A protein surface crowded with glutamates poses a chemical problem: a binder must compensate the charges it pulls out of water while fitting the nonpolar patches between them. This site on archease from Thermotoga, an acidic helix flanked by strands, was such a surface, and the binder was a nanobody.

Target sequence: MRKPIEHTADIAYEISGNSYEELLEEARNILLEEEGIVLDTEEKEKMYPLEETEDAFFDTVNDWILEISKGWAPWRIKREGNELKVTFRKIRKKEGTEIKALTYHLLKFERDGDVLKTKVVFDT

Starting nanobody: QLQLVESGGGLVQAGGSMRLSCAASGTFDLLSMGWHRQAPGKQRELVAKIIGKGIRYDDSVKGRFTISRDNTKNTVYLQMNSLKVEDTAVYYCAASIWVDVYRRYWGQGTQVTVSS

Backbone model:
Amino acid sequence: MRKPIEHTADIAYEISGNSYEELLEEARNILLEEEGIVLDTEEKEKMYPLEETEDAFFDTVNDWILEISKGWAPWRIKREGNELKVTFRKIRKKEGTEIKALTYHLLKFERDGDVLKTKVVFDT
Amino acid sequence: QLQLVESGGGLVQAGGSMRLSCAASGTFDLLSMGWHRQAPGKQRELVAKIIGKGIRYDDSVKGRFTISRDNTKNTVYLQMNSLKVEDTAVYYCAASIWVDVYRRYWGQGTQVTVSS
Repeated sequence: MRKPIEHTADIAYEISGNSYEELLEEARNILLEEEGIVLDTEEKEKMYPLEETEDAFFDTVNDWILEISKGWAPWRIKREGNELKVTFRKIRKKEGTEIKALTYHLLKFERDGDVLKTKVVFDT
Repeated sequence: QLQLVESGGGLVQAGGSMRLSCAASGTFDLLSMGWHRQAPGKQRELVAKIIGKGIRYDDSVKGRFTISRDNTKNTVYLQMNSLKVEDTAVYYCAASIWVDVYRRYWGQGTQVTVSS
């Protein structure tokens, strides 16, 4: 069996925030920018667990990637009790690079004072 | 219209340092700011980008280049250290806005020449 001689096209960011929600907002911003998403006005909502772990982050962001493939982009994130309410907007078109998944590679929350940080690596 | 004004390019010896600046004029909420470069005979390629508090670098510049943003001036900087001849290119500031329509804006570019 031959090994691939080309690397998978990956997109990697270092992100930070003062809360779990802010890390999710940074992930949202990456998805919108890299896929070059143009939004429409129609909205829908989904609820996600407010569990401030790498696993919950991984699951939530990958569900957003799935929703984008269905034509819905994450827009507004709001804490409601012990859940997160995410408002999605319908996608009019995508002009950028398709993101297929967030990986677990380098995904680890580290705290520096009040700042929560992680690297995020997306497969394209 | 959003305008991007680069400054700071020029001639530098290999191993040297240079800092580029790019100021965005206008009152738009910027989604991202960053730098691309185009070497002779090559396509324009990403160097570094800031989206919110997220930062992305091309692998060829990691550890040598640092991007930063001044939140009060709509200005992005690229600090370039340990410059190599292969860093020679026209460097373009880029910014994007996202309201109801995604739009990307480019500066006119600034030449960076690294001599051996």

Residues are numbered sequentially along each chain, not by an antibody scheme. All structures and outcomes were computed, by predicting each complex and assessing its interface; none was measured.

Initially, the binder's Ser32, Lys49, Ser96 and Arg104 converged on target Glu33. Its CDR2 loop lay against target Tyr13 and Glu14, while CDR3 reached target Leu32 and Trp75. Each mutant was made from, and compared with, the best design so far, the incumbent.

The first mutant combined I51L and G52S in CDR2. Ile51 had rested against target Tyr13, Asn29 and Glu33, and Gly52 had grazed target Glu26. The calculation strongly favored the pair, and both were kept. Leu51 additionally reached target Ile30, Ser52 brushed target Asn29, and binder Leu31 gained target Leu32. Closer packing probably helped, though neither mutation was tested alone.

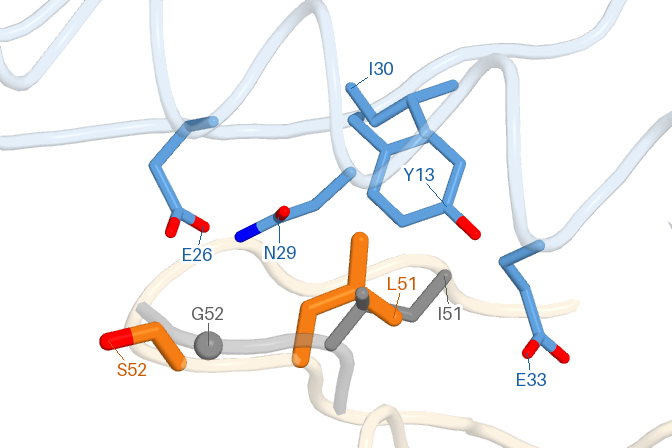
I51L and G52S (old side chains gray, new orange) beside target Tyr13, Glu26, Asn29 and Ile30 (blue). Dashes in these pictures mark polar contacts in a single prediction; the text counts only contacts that most of the models share.

Next came L31Q and G54V. Leu31, in CDR1, had touched target Asn29, Leu32 and Glu33; Gly54's backbone had hydrogen-bonded to target Glu26. The predicted effect was strongly negative. No reliable pose emerged, leaving lost packing and crowding by valine as conjectures.

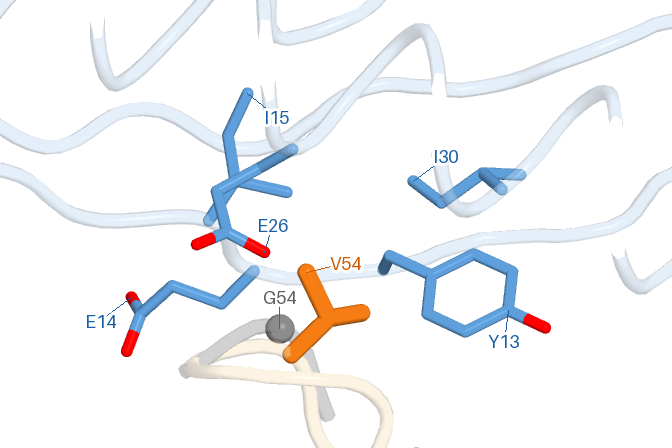
G54V near target Tyr13, Glu26 and Ile30.

L51I and K53V altered the leucine against the target helix and a lysine whose backbone bonded to target Glu26. Binding was predicted to suffer greatly. The binder could not be placed confidently; perhaps two beta-branched residues, bulky near the backbone, strained CDR2.

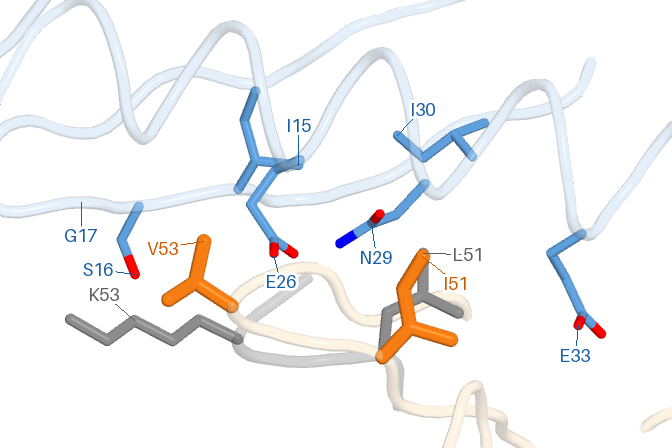
L51I and K53V, laid onto the earlier pose, near target Gly17, Glu26 and Ile30.

S52N and R56K replaced a serine grazing the helix and an arginine that lay on target Ile11 and Tyr13 and paired with target Glu34. The calculation disfavored this mutant. Asn52 still made only glancing contact, while Lys56 kept the salt bridge but lost target Ile11, suggesting that arginine supplied shape as well as charge.

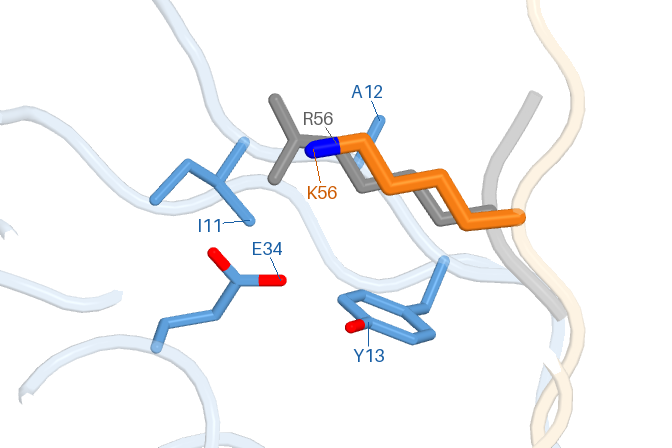
R56K beside target Ile11, Tyr13 and Glu34.

R56K was then paired with I55S, at a residue bonded backbone to backbone with target Glu14. A severe impairment of binding was predicted, with no dependable pose. Serine favors extended backbones less than isoleucine does, which may have compounded the loss of arginine.

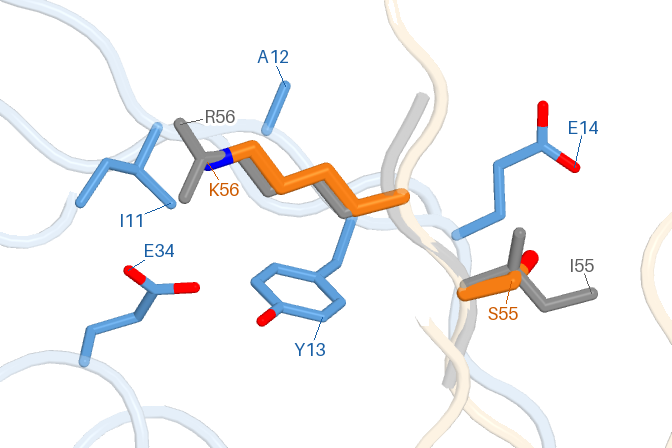
I55S and R56K near target Tyr13, Glu14 and Glu34.

I55Y alone changed that same partner of target Glu14. The predicted effect was about neutral, and the incumbent stayed. Tyr55 retained the backbone bond and added packing and another hydrogen bond to the glutamate, gains possibly offset by the cost of displacing water.

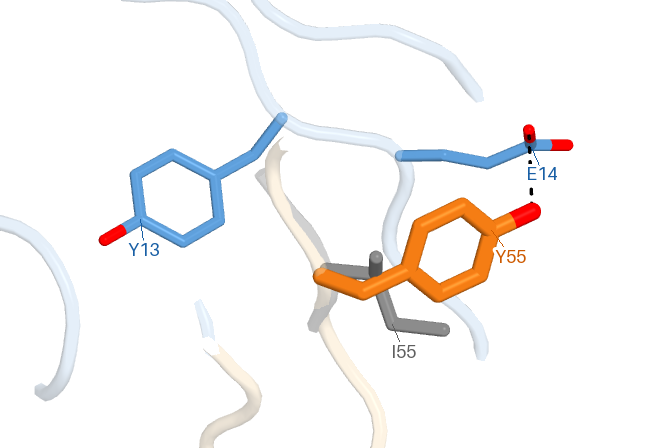
I55Y beside target Tyr13 and Glu14.

G54A and S96T changed residues that had hydrogen-bonded to target Glu26 and Glu33, respectively. This mutant was predicted to improve binding and became the incumbent. Ala54 kept its backbone bond and nestled against target Tyr13, Glu26 and Ile30, whereas Thr96 only skimmed target Glu33. Binder Val99 gained target Leu32 and Leu39, and binder Tyr102 bonded to target Glu33's backbone. Alanine's methyl plausibly filled a small hollow, but its contribution was not isolated.

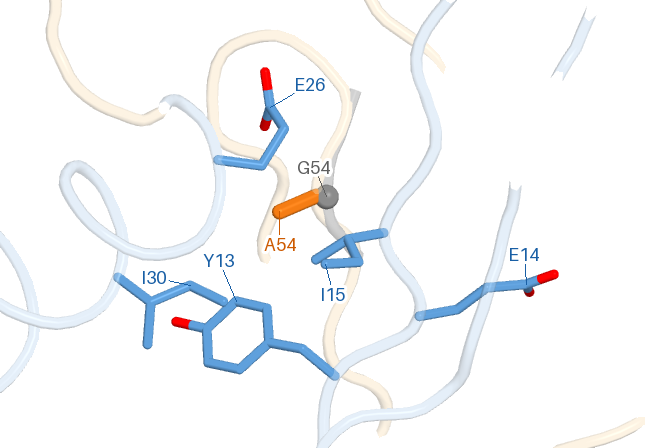
G54A among target Tyr13, Glu26 and Ile30.

In CDR3, W98T and Y102F replaced a tryptophan lying on target Asn29 and Trp75 and a tyrosine contacting target Gly36 and Glu33. The predicted effect was negative. Thr98 bonded to target Ile37's backbone, Phe102 packed without a hydrogen bond, and binder Val99 lost both target leucines. One new bond apparently could not replace a large ring and a hydroxyl.

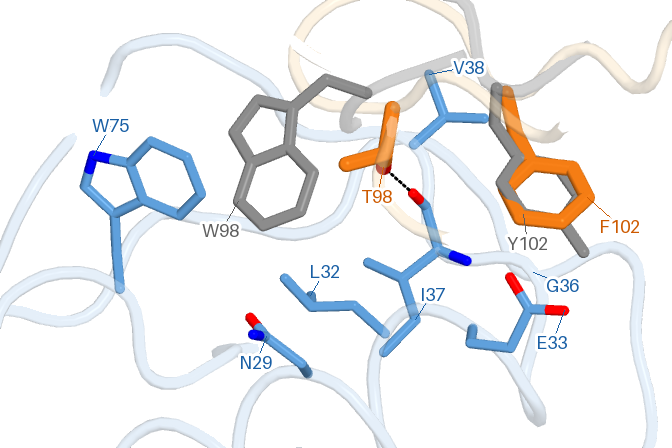
W98T and Y102F near target Glu33, Gly36, Ile37 and Trp75.

L51N and R104E exchanged the helix-packing leucine and an arginine salt-bridged to target Glu33. They were heavily disfavored by the calculation, and no trustworthy pose resulted. Burying an amide or bringing like charges together could each have been responsible.

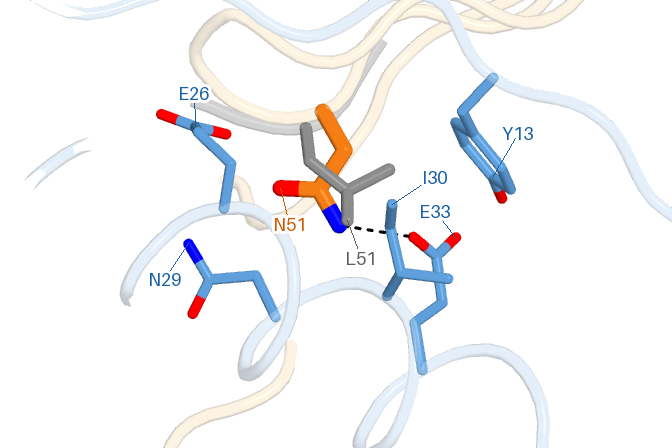
L51N beside target Tyr13, Ile30 and Glu33.

L51P changed only that leucine, wedged among target Tyr13, Asn29, Ile30 and Glu33. It was predicted to impair binding severely. The pose became uncertain, plausibly because proline has less reach and restricts the backbone.

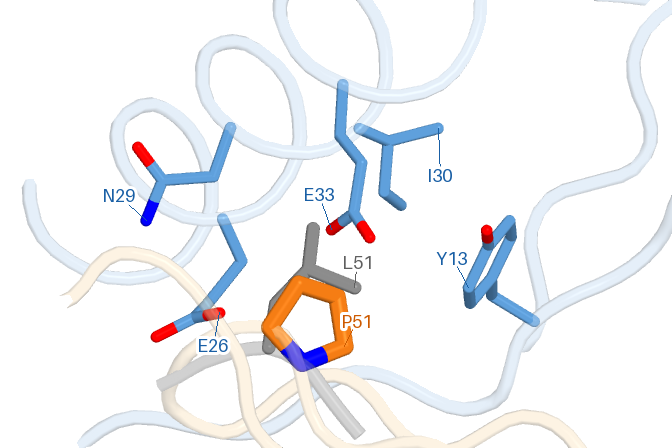
L51P beside target Tyr13, Asn29 and Ile30.

S52N returned with R56I, at the lightly touching serine and the arginine paired with target Glu34. The calculation strongly disfavored the combination. Asn52 bonded to target Glu26 and Ile56 touched target Ala12 and Tyr13, but the salt bridge vanished, as did links from binder Lys53 to target Glu22 and binder Tyr102 to target Glu33. Losing the charge probably cost more than the earlier swap to lysine.

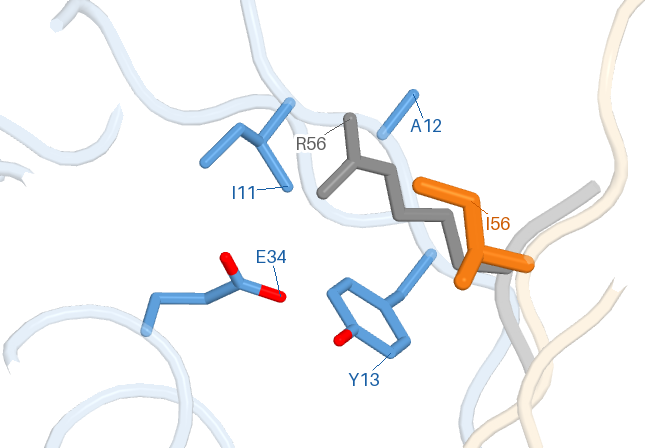
R56I near target Ala12, Tyr13 and Glu34.

V101P altered a CDR3 residue with no consistent target contact. Its predicted effect was positive, and it was carried forward. Pro101 settled on target Gly36 and Ile37, and binder Tyr102 reached target Glu95, although binder Val99 lost its packing. Proline may have stiffened the loop in a useful shape.

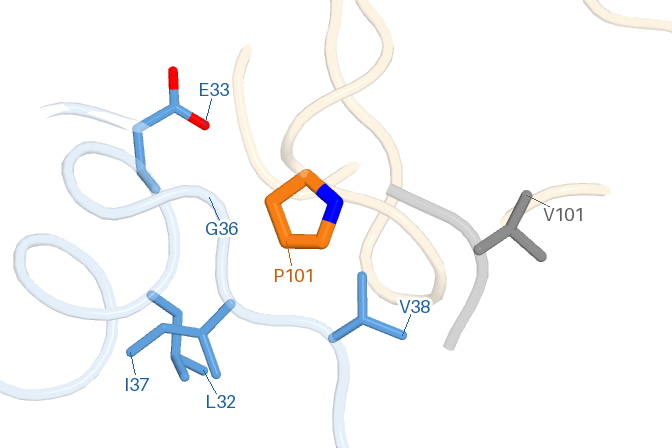
V101P, with the old binder laid onto the new pose, near target Gly36 and Ile37.

K53R arrived with I97R. Lys53 had paired with target Glu22 and bonded through its backbone to target Glu26; Ile97 had no steady partner. The calculation favored this mutant, making it the incumbent. Arg53 kept the backbone bond but traded the salt bridge for contact with target Gly17, and Arg97 remained unengaged. These contacts did not explain the gain.

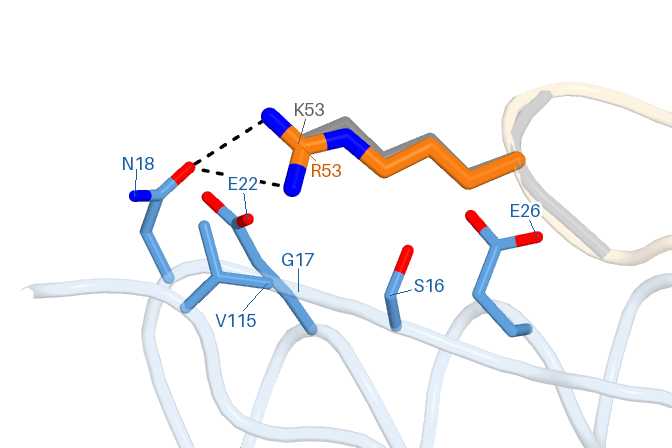
K53R near target Gly17, Glu22 and Glu26.

S32K and L51A replaced a serine bonded to target Glu33 and the leucine packed beside that glutamate. The predicted effect was large and negative. Without a credible pose, one could only suspect that lysine was too long or alanine too small.

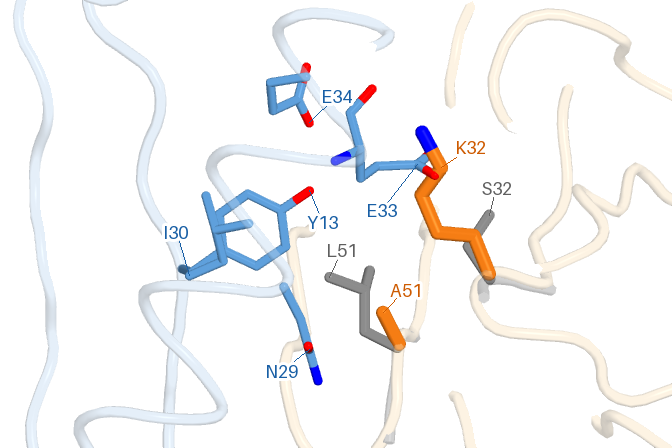
S32K and L51A, laid onto the earlier pose, near target Tyr13, Ile30 and Glu33.

R53K reverted the arginine resting on target Gly17. Predicted binding was essentially unchanged, so Arg53 stayed. Lys53 regained the salt bridge to target Glu22. This tie suggested that I97R had supplied the earlier gain, perhaps through long-range attraction to the acidic target.

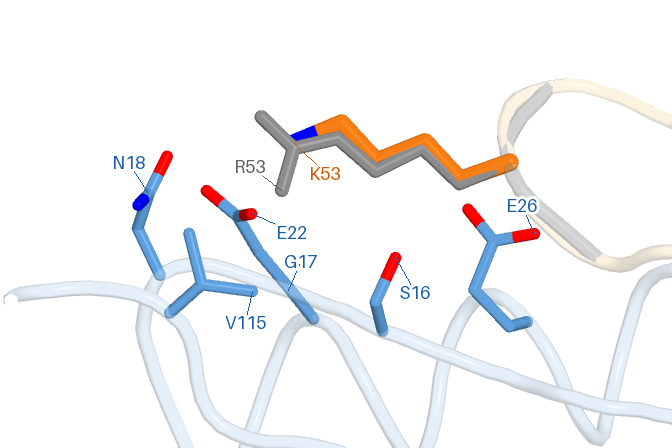
R53K near target Gly17, Glu22 and Glu26.

W98N and P101V removed the tryptophan covering target Asn29, Leu32 and Trp75 and the proline on target Gly36 and Ile37. Together they were predicted to impair binding greatly. Asn98 made only faint contact and Val101 none that persisted; binder Thr96 and Tyr102 lost hydrogen bonds to target Glu33 and Lys93, respectively. CDR3 seemed to have loosened broadly.

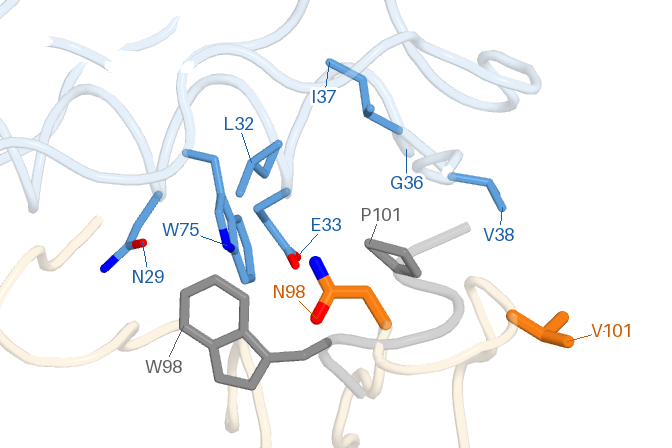
W98N and P101V near target Leu32, Gly36, Ile37 and Trp75.

The best design therefore carried I51L, G52S, K53R, G54A, S96T, I97R and V101P. The calculation strongly favored it over the start, and its interface was predicted with confidence.

Final sequence: QLQLVESGGGLVQAGGSMRLSCAASGTFDLLSMGWHRQAPGKQRELVAKILSRAIRYDDSVKGRFTISRDNTKNTVYLQMNSLKVEDTAVYYCAATRWVDPYRRYWGQGTQVTVSS

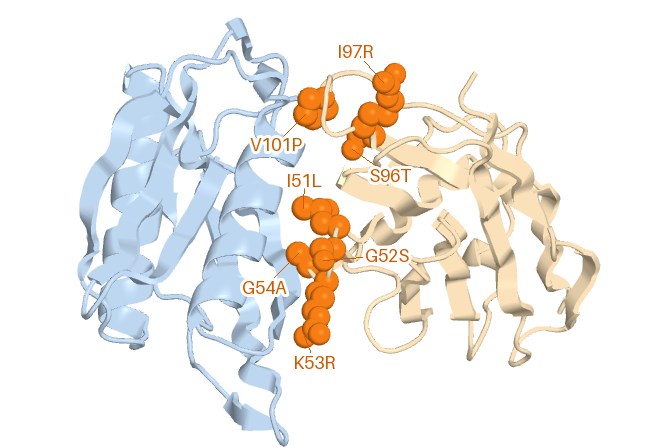
The final complex, with the target pale blue, the binder pale orange and side chains differing from the start as orange spheres.

Against this target, the predictions favored surrounding target Glu33 with hydroxyls at binder positions 32 and 96 and positive charges at 49 and 104, with binder Lys49 and Arg56 meeting target Glu34. In CDR2, they favored leucine at 51 and a small alanine at 54 against target Tyr13 and Ile30. Position 53 accepted lysine or arginine, and 55 isoleucine or tyrosine, with backbone bonds intact. In CDR3, they favored Trp98, Pro101 and Tyr102 for packing, and probably arginine at 97. The changes to avoid, mostly judged in pairs, were replacing Leu51 or Arg56, shrinking Trp98, putting valine at 54, and placing a negative charge opposite target Glu33.